Biochemist: The target is 5-carboxymethyl-2-hydroxymuconate isomerase from Chitinivorax: MPHLILEYTANLHPHADRQALFHRLHETMMASGEFLLDEIKSRAICLDDYFVGAGGDHHAFAHLKIHMLDKRDGAVMARIAQSLLPVLSEAYQTALTSLQCQICVEVVPIRSDGYFKVVS

The starting nanobody, numbered sequentially along its chain, is: QVQLVESGGGLVQAGGSLRLSCAASGYTSGIKAVGWYRQAPGKERELVAGIIFEFDLPYYADSVKGRFTISRDNAKNTVYLQMNSLKPEDTAVYYCAANVRLDPTSLYWGQGTQVTVSS

Here is the predicted structure of the unmutated complex.
């Protein structure tokens, strides 16, 4: 564990390099002292179908969900998630400058007794 | 409504410096970000520097990184672009633009200020 899931509107595709972003997110997660680097797994999903407010091409959003085990204190989980918001914002700076762009980070606690893994 | 006025442009020799100012008035509390754009004759307008107010997070295009510094003074509702080590390639009209919360238009633009760098 953990899993990072980035969903982003298609008009954000040219505004960030996802591999470079994943590298920085993983470094920030590791710096918290809570995770081993090789356990952090990230993916991105490009959203072709999306709608914000009253619509329009000037709207964009990126939503990062951070799945981590619920054995941590809620304040620790929130602090870790908050530390990722500037990293996402930096990656999408050109969109935040030129579009009506929303950057969102959410912690998603996972039941420790419901998560299973095999490592080779 | 937001109104933006640029100042500080002019003629400078290569290697010189200029500081541009973007003074905002009107609904300034709604501004979320300010970008500096430039347009050279026959070229498209390009974003060269920006600042996101939430984190005071600066952005620089590769062509100006290390030479230009963006900053702001909240008390004066002004964003600055310090341009050092200027090159003839930096010659352009410079525009500031504000990204305003809850506004259906994309950006509010200033009138522009000319920067000319002689070799």
């Amino acid at each position: 564990m953990p899993h990072l899931i980035l969903e982003y509107t298609a008009n954000l595709h040219p505004h960030a390099d996802r591999q470079a972003l994943f590298h920085r997110l993983h470094e920030t997660m590791m710096a918290s002292g809570e995770f081993l680097l090789d356990e952090i797994k990230s993916r991105a999903i490009c959203l072709d179908d999306y709608f914000v407010g009253a619509g329009g091409d000037h709207h964009a959003f990126a939503h990062l969900k951070i799945h981590m085990l619920d054995k941590r204190d809620g304040a620790v989980m929130a602090r870790i998630a908050q530390s990722l918001l500037p990293v996402l914002s930096e990656a999408y700076q050109t969109a935040l400058t030129s579009l009506q762009c929303q950057i969102c980070v959410e912690v998603v606690p996972i039941r420790s007794d419901g998560y299973f893994k095999v490592v080779s | 409504q937001v109104q933006l006025v640029e100042s500080g442009g002019g003629l400078v020799q290569a290697g010189g410096s200029l500081r541009l100012s973007c003074a905002a008035s009107g609904y300034t509390s709604g501004i979320k970000a300010v970008g500096w754009y430039r347009q050279a004759p026959g070229k498209e307008r390009e974003l060269v520097a920006g600042i996101i107010f939430e984190f005071d997070l600066p952005y620089y295009a590769d062509s100006v990184k290390g030479r230009f510094t963006i900053s702001r003074d909240n008390a004066k509702n002004t964003v600055y672009l310090q341009m050092n080590s200027l090159k003839p390639e930096d010659t352009a009209v410079y525009y500031c633009a504000a990204n305003v919360r809850l506004d259906p238009t994309s950006l509010y633009w200033g009138q522009g200020t000319q920067v000319t760098v002689s070799s």

Structural biologist: Every structure and binding effect here is computed, not measured.

Biochemist: Does the first candidate, F55Y/L57K, leave binding unchanged?

Structural biologist: No, predicted binding drops sharply. In the binder's CDR2, Phe55 packs against the target's helical Leu85 and Ser89, and Leu57 against Ser89, Glu90 and Gln93. The candidate has no reliable pose. A hydroxyl and a charge may suit this close packing poorly, but their effects can't be separated.

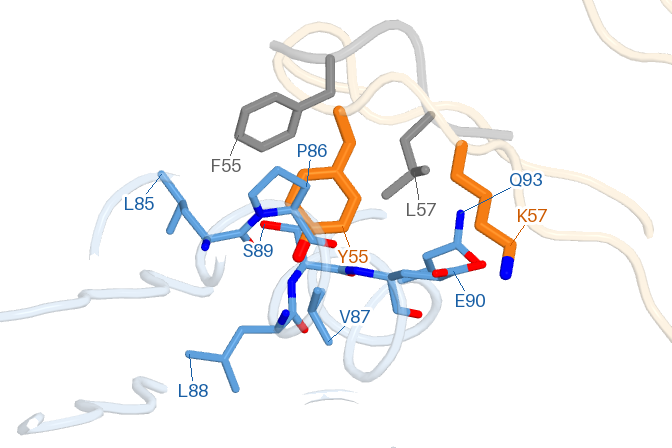
F55Y/L57K overlaid on the earlier pose near target Leu85, Ser89, Glu90 and Gln93, with old side chains gray, new ones orange and target residues blue. Dashes in these pictures mark polar contacts in a single prediction; the text follows the consensus of the predictions, so the two can differ.

Biochemist: Could F55Q/Y59R boost binding?

Structural biologist: No, it likely weakens it greatly. Besides Phe55, it removes CDR2's Tyr59, which lies against the target's Gln93 and Thr94. No convincing complex emerges, perhaps because flexible polar chains replace broad rings poorly.

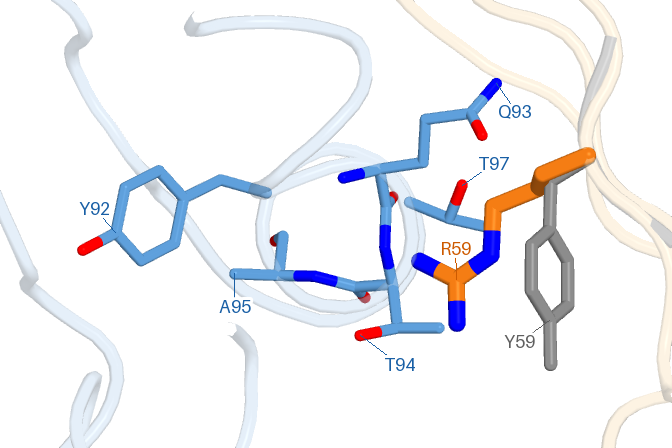
Y59R overlaid on the earlier pose near target Gln93 and Thr94.

Biochemist: How does L57T/L107F change affinity?

Structural biologist: It probably lowers it a lot. Threonine shortens the side chain that lies along the target helix, while phenylalanine enlarges CDR3's Leu107, which rests on the target's Ser98. With no trustworthy pose, I can't blame either alone.

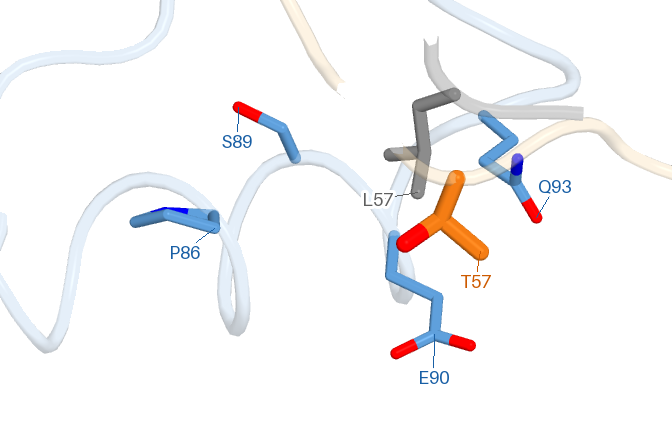
L57T overlaid on the earlier pose near target Ser89, Glu90 and Gln93.

Biochemist: How does P58L/Y59E look?

Structural biologist: Very poor in the prediction, and the starting design stays the incumbent. CDR2's Pro58 makes a backbone hydrogen bond to the target's Gln93, and Tyr59 covers Gln93 and Thr94. The candidate's placement is uncertain. Trading a ring for an acid near the target's Glu90 could hurt, though that is inference.

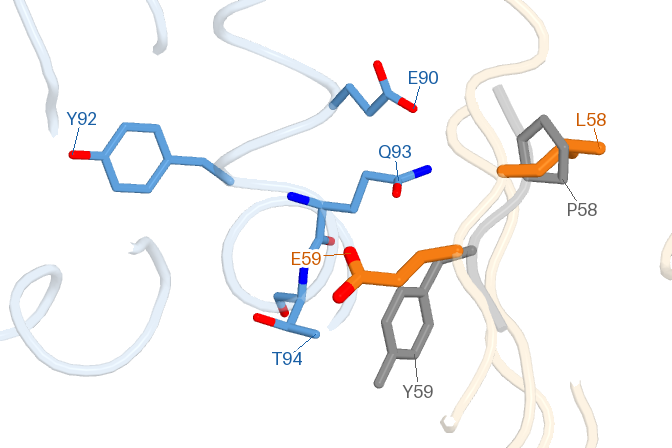
P58L/Y59E overlaid on the earlier pose near target Glu90, Gln93 and Thr94.

Biochemist: Does P58I/S106G sacrifice binding strength?

Structural biologist: No, predicted strength improves, making this the incumbent. Ile58 only grazes the target's Gln93, without proline's backbone bond, and Leu57 stops packing there. In CDR3, Gly106 skims the target's Gln100 as serine did, while Pro104 gains a backbone hydrogen bond to the target's His58. Both mutations allow more backbone freedom, which might let the loops settle differently.

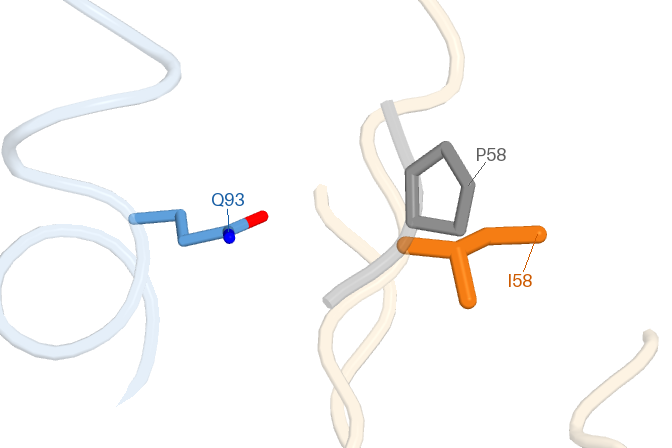
P58I beside target Gln93.

Biochemist: Does I52V leave binding unchanged?

Structural biologist: No, computed binding rises substantially, and the mutation is kept. In CDR2, Ile52 packs against the target's Gln93 and Leu96, whereas valine keeps just Leu96. The binder's Leu57 regains its packing on Gln93 and Ile58 forms a backbone bond to it, though Pro104 loses its bond. Removing one methyl group seems to let the neighbours sit better on the helix.

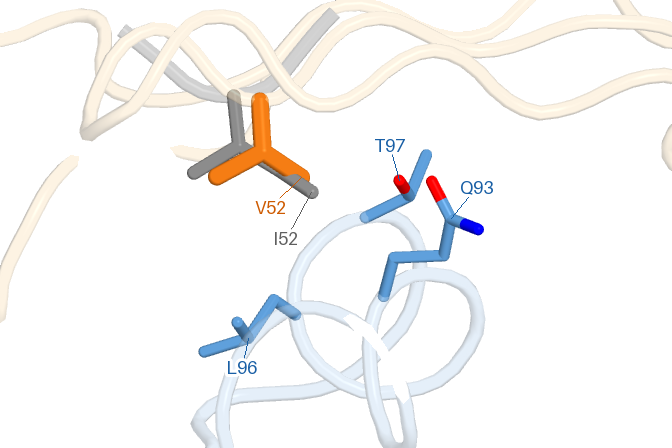
I52V among target Gln93, Leu96 and Thr97.

Biochemist: Could T105S strengthen the interaction?

Structural biologist: No, it likely stays level, so the incumbent stands. Neither threonine nor serine at this CDR3 position touches the target consistently, so the methyl group presumably has little to contribute.

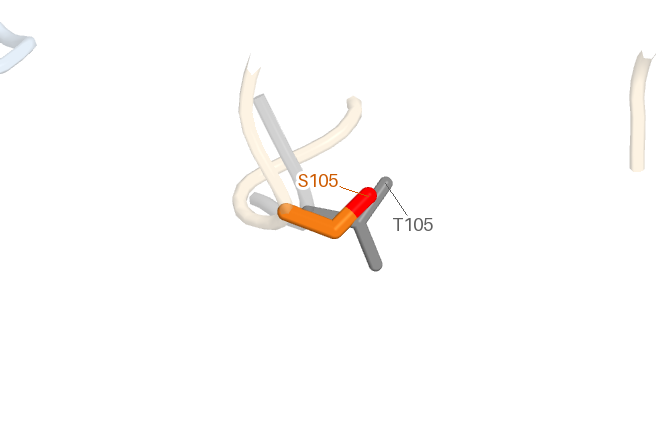
T105S, with no target residue close enough to draw.

Biochemist: What does K32R/D103P do to affinity?

Structural biologist: It probably raises it, and this becomes the incumbent. CDR1's Lys32 has no lasting target contact by now, nor does arginine. In CDR3, Pro103 gives up aspartate's backbone bond to the target's Gln100, and the binder's Val100 loses its own. In exchange, the binder's Arg101 hydrogen-bonds to Gln100 and Val52 packs on the target's Gln93. Proline may stiffen the loop helpfully, but neither mutation is tested alone.

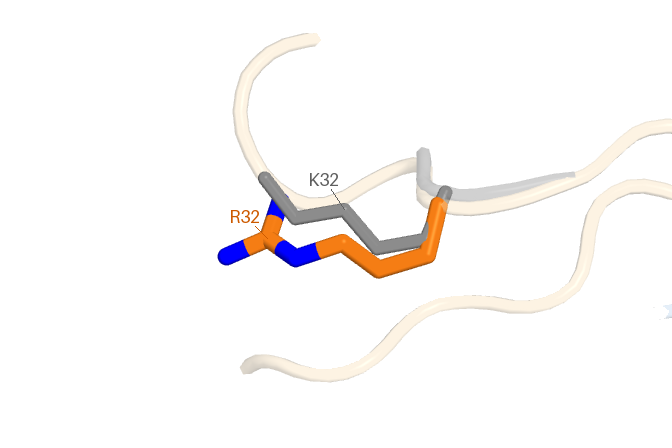
K32R, with no target residue close enough to draw.

Biochemist: How does F55V/Y59L look for binding?

Structural biologist: Poor, with a steep predicted decline. Phe55 spans the target's Leu85, Pro86 and Ser89, and valine holds none of them. Leu59 still packs on Gln93 and Thr94. The binder's Ala33 and Val100 pick up contacts, but Val52 and Ile58 lose theirs with Gln93, and Arg101 its bond to Gln100. The missing phenyl ring is a plausible cause, though not an isolated one.

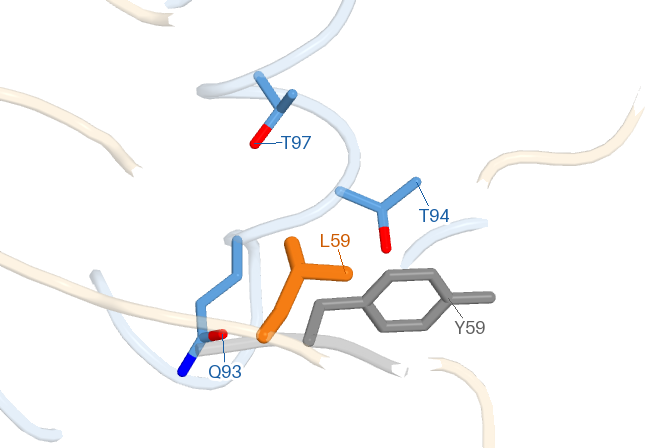
Y59L beside target Gln93, Thr94 and Thr97.

Biochemist: Does A33L cost binding strength?

Structural biologist: Yes, heavily, according to the prediction. CDR1's Ala33 just brushes the target's Leu96 and Thr97, and with leucine there is no dependable pose. I infer there is too little room for a larger side chain.

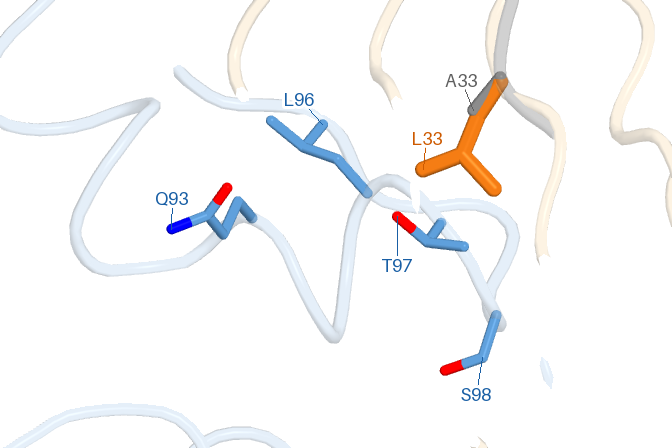
A33L overlaid on the earlier pose near target Leu96 and Thr97.

Biochemist: Is binding the same with V34L/N99Y?

Structural biologist: No, modelled binding falls a long way. CDR1's Val34 hardly meets the target's Thr97, but CDR3's Asn99 packs against it and hydrogen-bonds to the backbone of the target's Leu96, Thr97 and Leu99, as well as to Gln100. The candidate has no credible pose. Tyrosine probably can't reproduce that compact amide's bonds, although Leu34 may contribute.

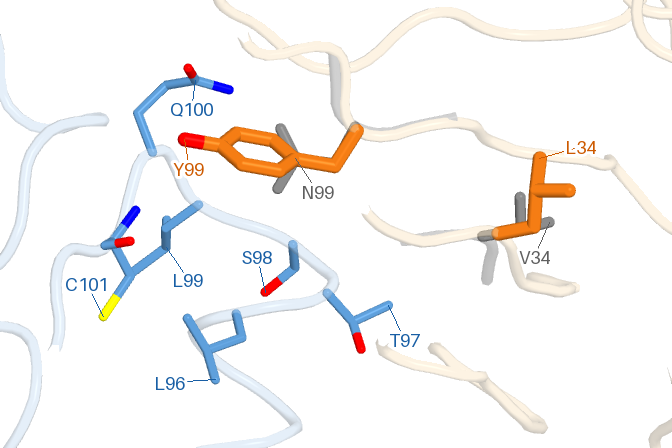
V34L/N99Y overlaid on the earlier pose near target Leu96, Thr97, Leu99 and Gln100.

Biochemist: Could L57T on its own boost binding?

Structural biologist: No, it likely cuts it severely. Threonine keeps contact with the target's Glu90 and Gln93 and replaces leucine's packing on Ser89 with a hydrogen bond, while the binder's Arg101 loses its bond to Gln100. The new bond apparently doesn't repay the lost nonpolar bulk.

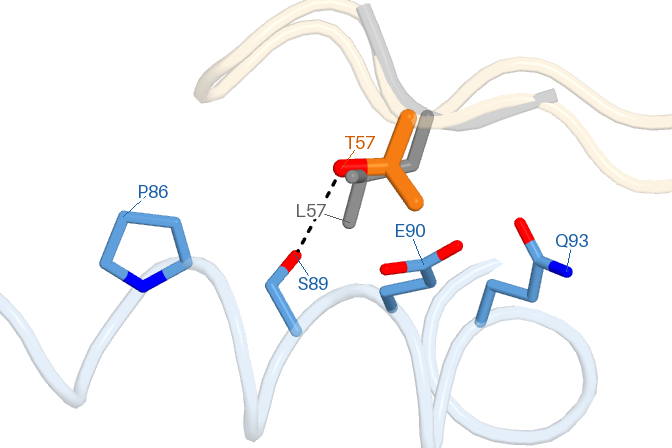
L57T beside target Ser89, Glu90 and Gln93.

Biochemist: How does V52I/I58V change affinity?

Structural biologist: It probably lowers it. The restored Ile52 packs on the target's Leu96 and Thr97 instead of Gln93 and Leu96. Val58 lacks the backbone bond to Gln93, and Leu57 stops packing there too. That largely mirrors the earlier I52V result, so I suspect the extra methyl at 52.

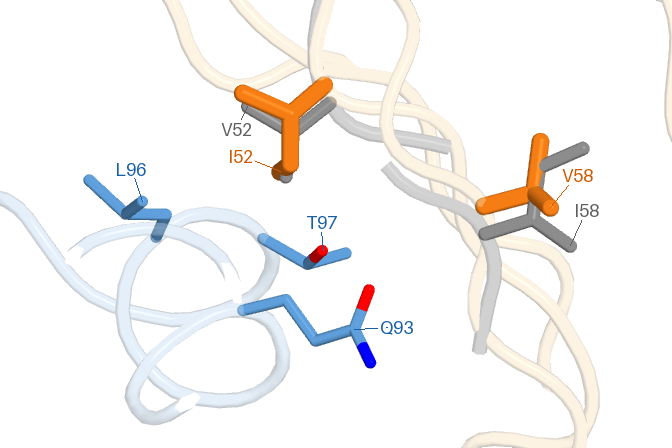
V52I/I58V near target Gln93, Leu96 and Thr97.

Biochemist: What is the outlook for R101T/L107T?

Structural biologist: Poor, as predicted binding deteriorates badly. Arg101 reaches a target strand, bonding to Gln100 and packing on Gln102, whereas the shorter threonine makes no stable contact. Thr107 keeps only a glancing touch on Gln100, where leucine also skims Thr97 and Ser98. The binder's Gly106 gains a backbone bond to Gln100, but Asn99 loses its bond there and its packing on Thr97. Either mutation could be loosening CDR3.

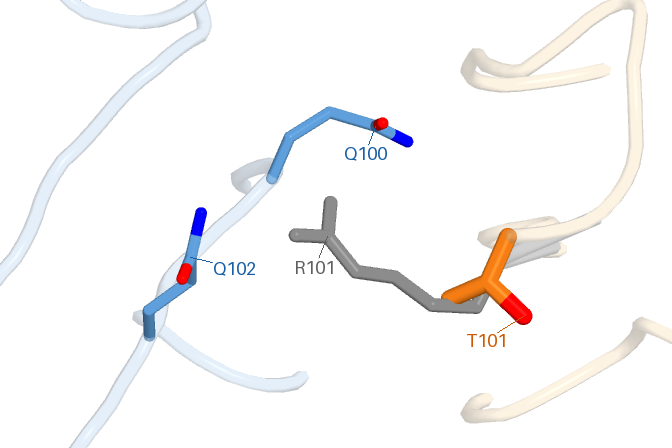
R101T beside target Gln100 and Gln102.

Biochemist: Does G50S/N99R sacrifice strength?

Structural biologist: Yes, some predicted strength goes. CDR2's Gly50 scarcely touches the target's Thr97, while serine packs against it and hydrogen-bonds to it. Arg99 lies along the target from Thr97 to Gln100, but of asparagine's hydrogen bonds it keeps only that to the Leu99 backbone. The binder's framework Leu47 comes off Thr97, and Arg101 loses its Gln100 bond. Added packing seems a poor trade for well-placed polar bonds.

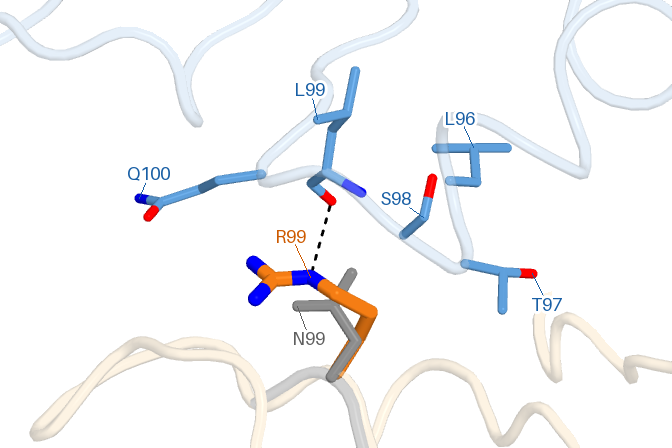
N99R along target Leu96 to Gln100.

Biochemist: Does V52Y/Y59W leave binding where it is?

Structural biologist: No, computed binding goes down markedly. Tyr52 retains valine's contact with the target's Leu96 but not with Gln93, and Trp59 covers Gln93 and Thr94 as tyrosine does. Such modest contact changes don't explain so large a drop, though crowding by the bigger rings is possible.

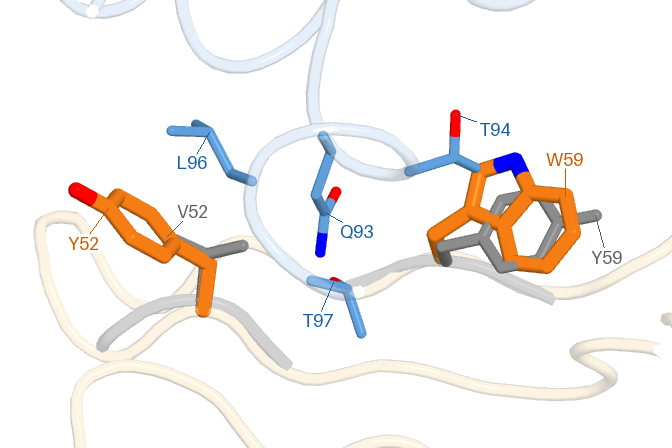
V52Y/Y59W near target Gln93, Thr94 and Leu96.

Biochemist: Could I58T improve binding?

Structural biologist: No, it likely stays about level, and Ile58 is retained. Threonine only grazes the target's Gln93, without isoleucine's backbone bond. That bond appears dispensable, and a similarly branched polar side chain is tolerated.

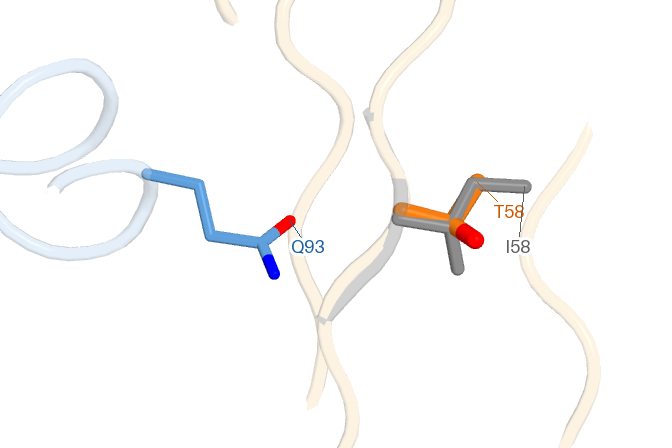
I58T beside target Gln93.

Biochemist: How does L107S affect affinity?

Structural biologist: It probably lowers it greatly. Leucine touches the target's Thr97, Ser98 and Gln100 only lightly, and serine still brushes the last two. Yet the binder's Val52 and Ile58 lose their Gln93 contacts, and Asn99 its packing on Thr97. Leucine may support CDR3's shape, and so matter more than its direct contacts suggest.

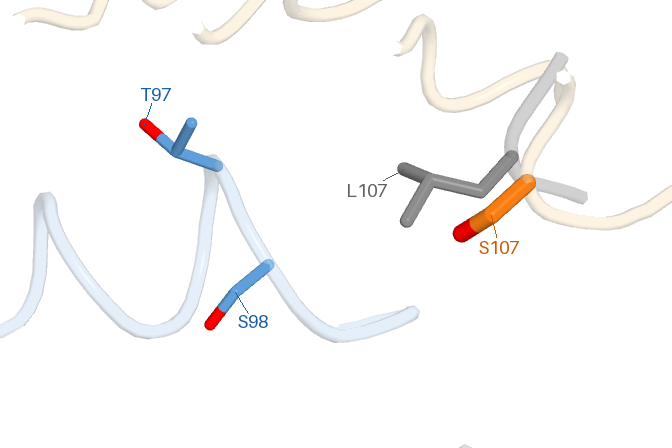
L107S near target Thr97 and Ser98.

Biochemist: How does T105Q look?

Structural biologist: Unremarkable, with predicted binding about the same, so it isn't kept. Glutamine packs against the target's Gln100, which threonine only skims, but the binder's Arg101 loses its bond there. The two changes may offset each other.

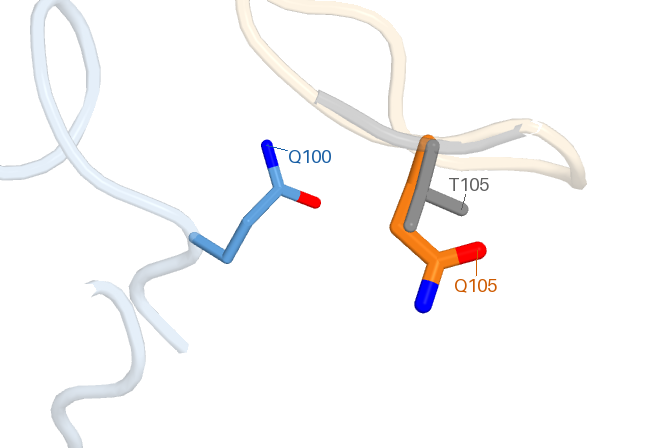
T105Q beside target Gln100.

Biochemist: Which design comes out best overall?

Structural biologist: The one carrying K32R/I52V/P58I/D103P/S106G, with a confidently modelled interface and far better predicted binding than the start. Its sequence is: QVQLVESGGGLVQAGGSLRLSCAASGYTSGIRAVGWYRQAPGKERELVAGIVFEFDLIYYADSVKGRFTISRDNAKNTVYLQMNSLKPEDTAVYYCAANVRLPPTGLYWGQGTQVTVSS

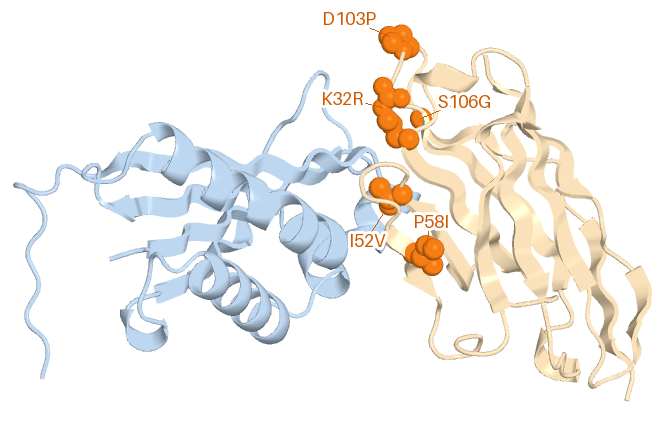
The whole final complex, with the target pale blue, the binder pale orange and side chains that differ from the start as orange spheres.

Biochemist: So what does this target want from a binder?

Structural biologist: The predictions favor nonpolar and aromatic side chains along its helical surface from Leu85 to Thr97. On the binder, that means Phe55 over Leu85, Pro86 and Ser89, Leu57 over Ser89, Glu90 and Gln93, Tyr59 over Gln93 and Thr94, and framework Leu47 against Thr94 and Thr97. A compact valine at 52 fits against Gln93 and Leu96.

Where the helix gives way to loop and strand, they favor polar groups: the small amide of the binder's Asn99 for the target's backbone and Gln100, and the long reach of Arg101 for Gln100 and Gln102. Binder positions 58 and 105 tolerate some variation.

They argue against extra bulk at binder positions 33 and 52, and against small polar replacements for Leu57 or Leu107. Every candidate replacing Phe55, Tyr59, Asn99 or Arg101 also fares worse, though always alongside a second mutation.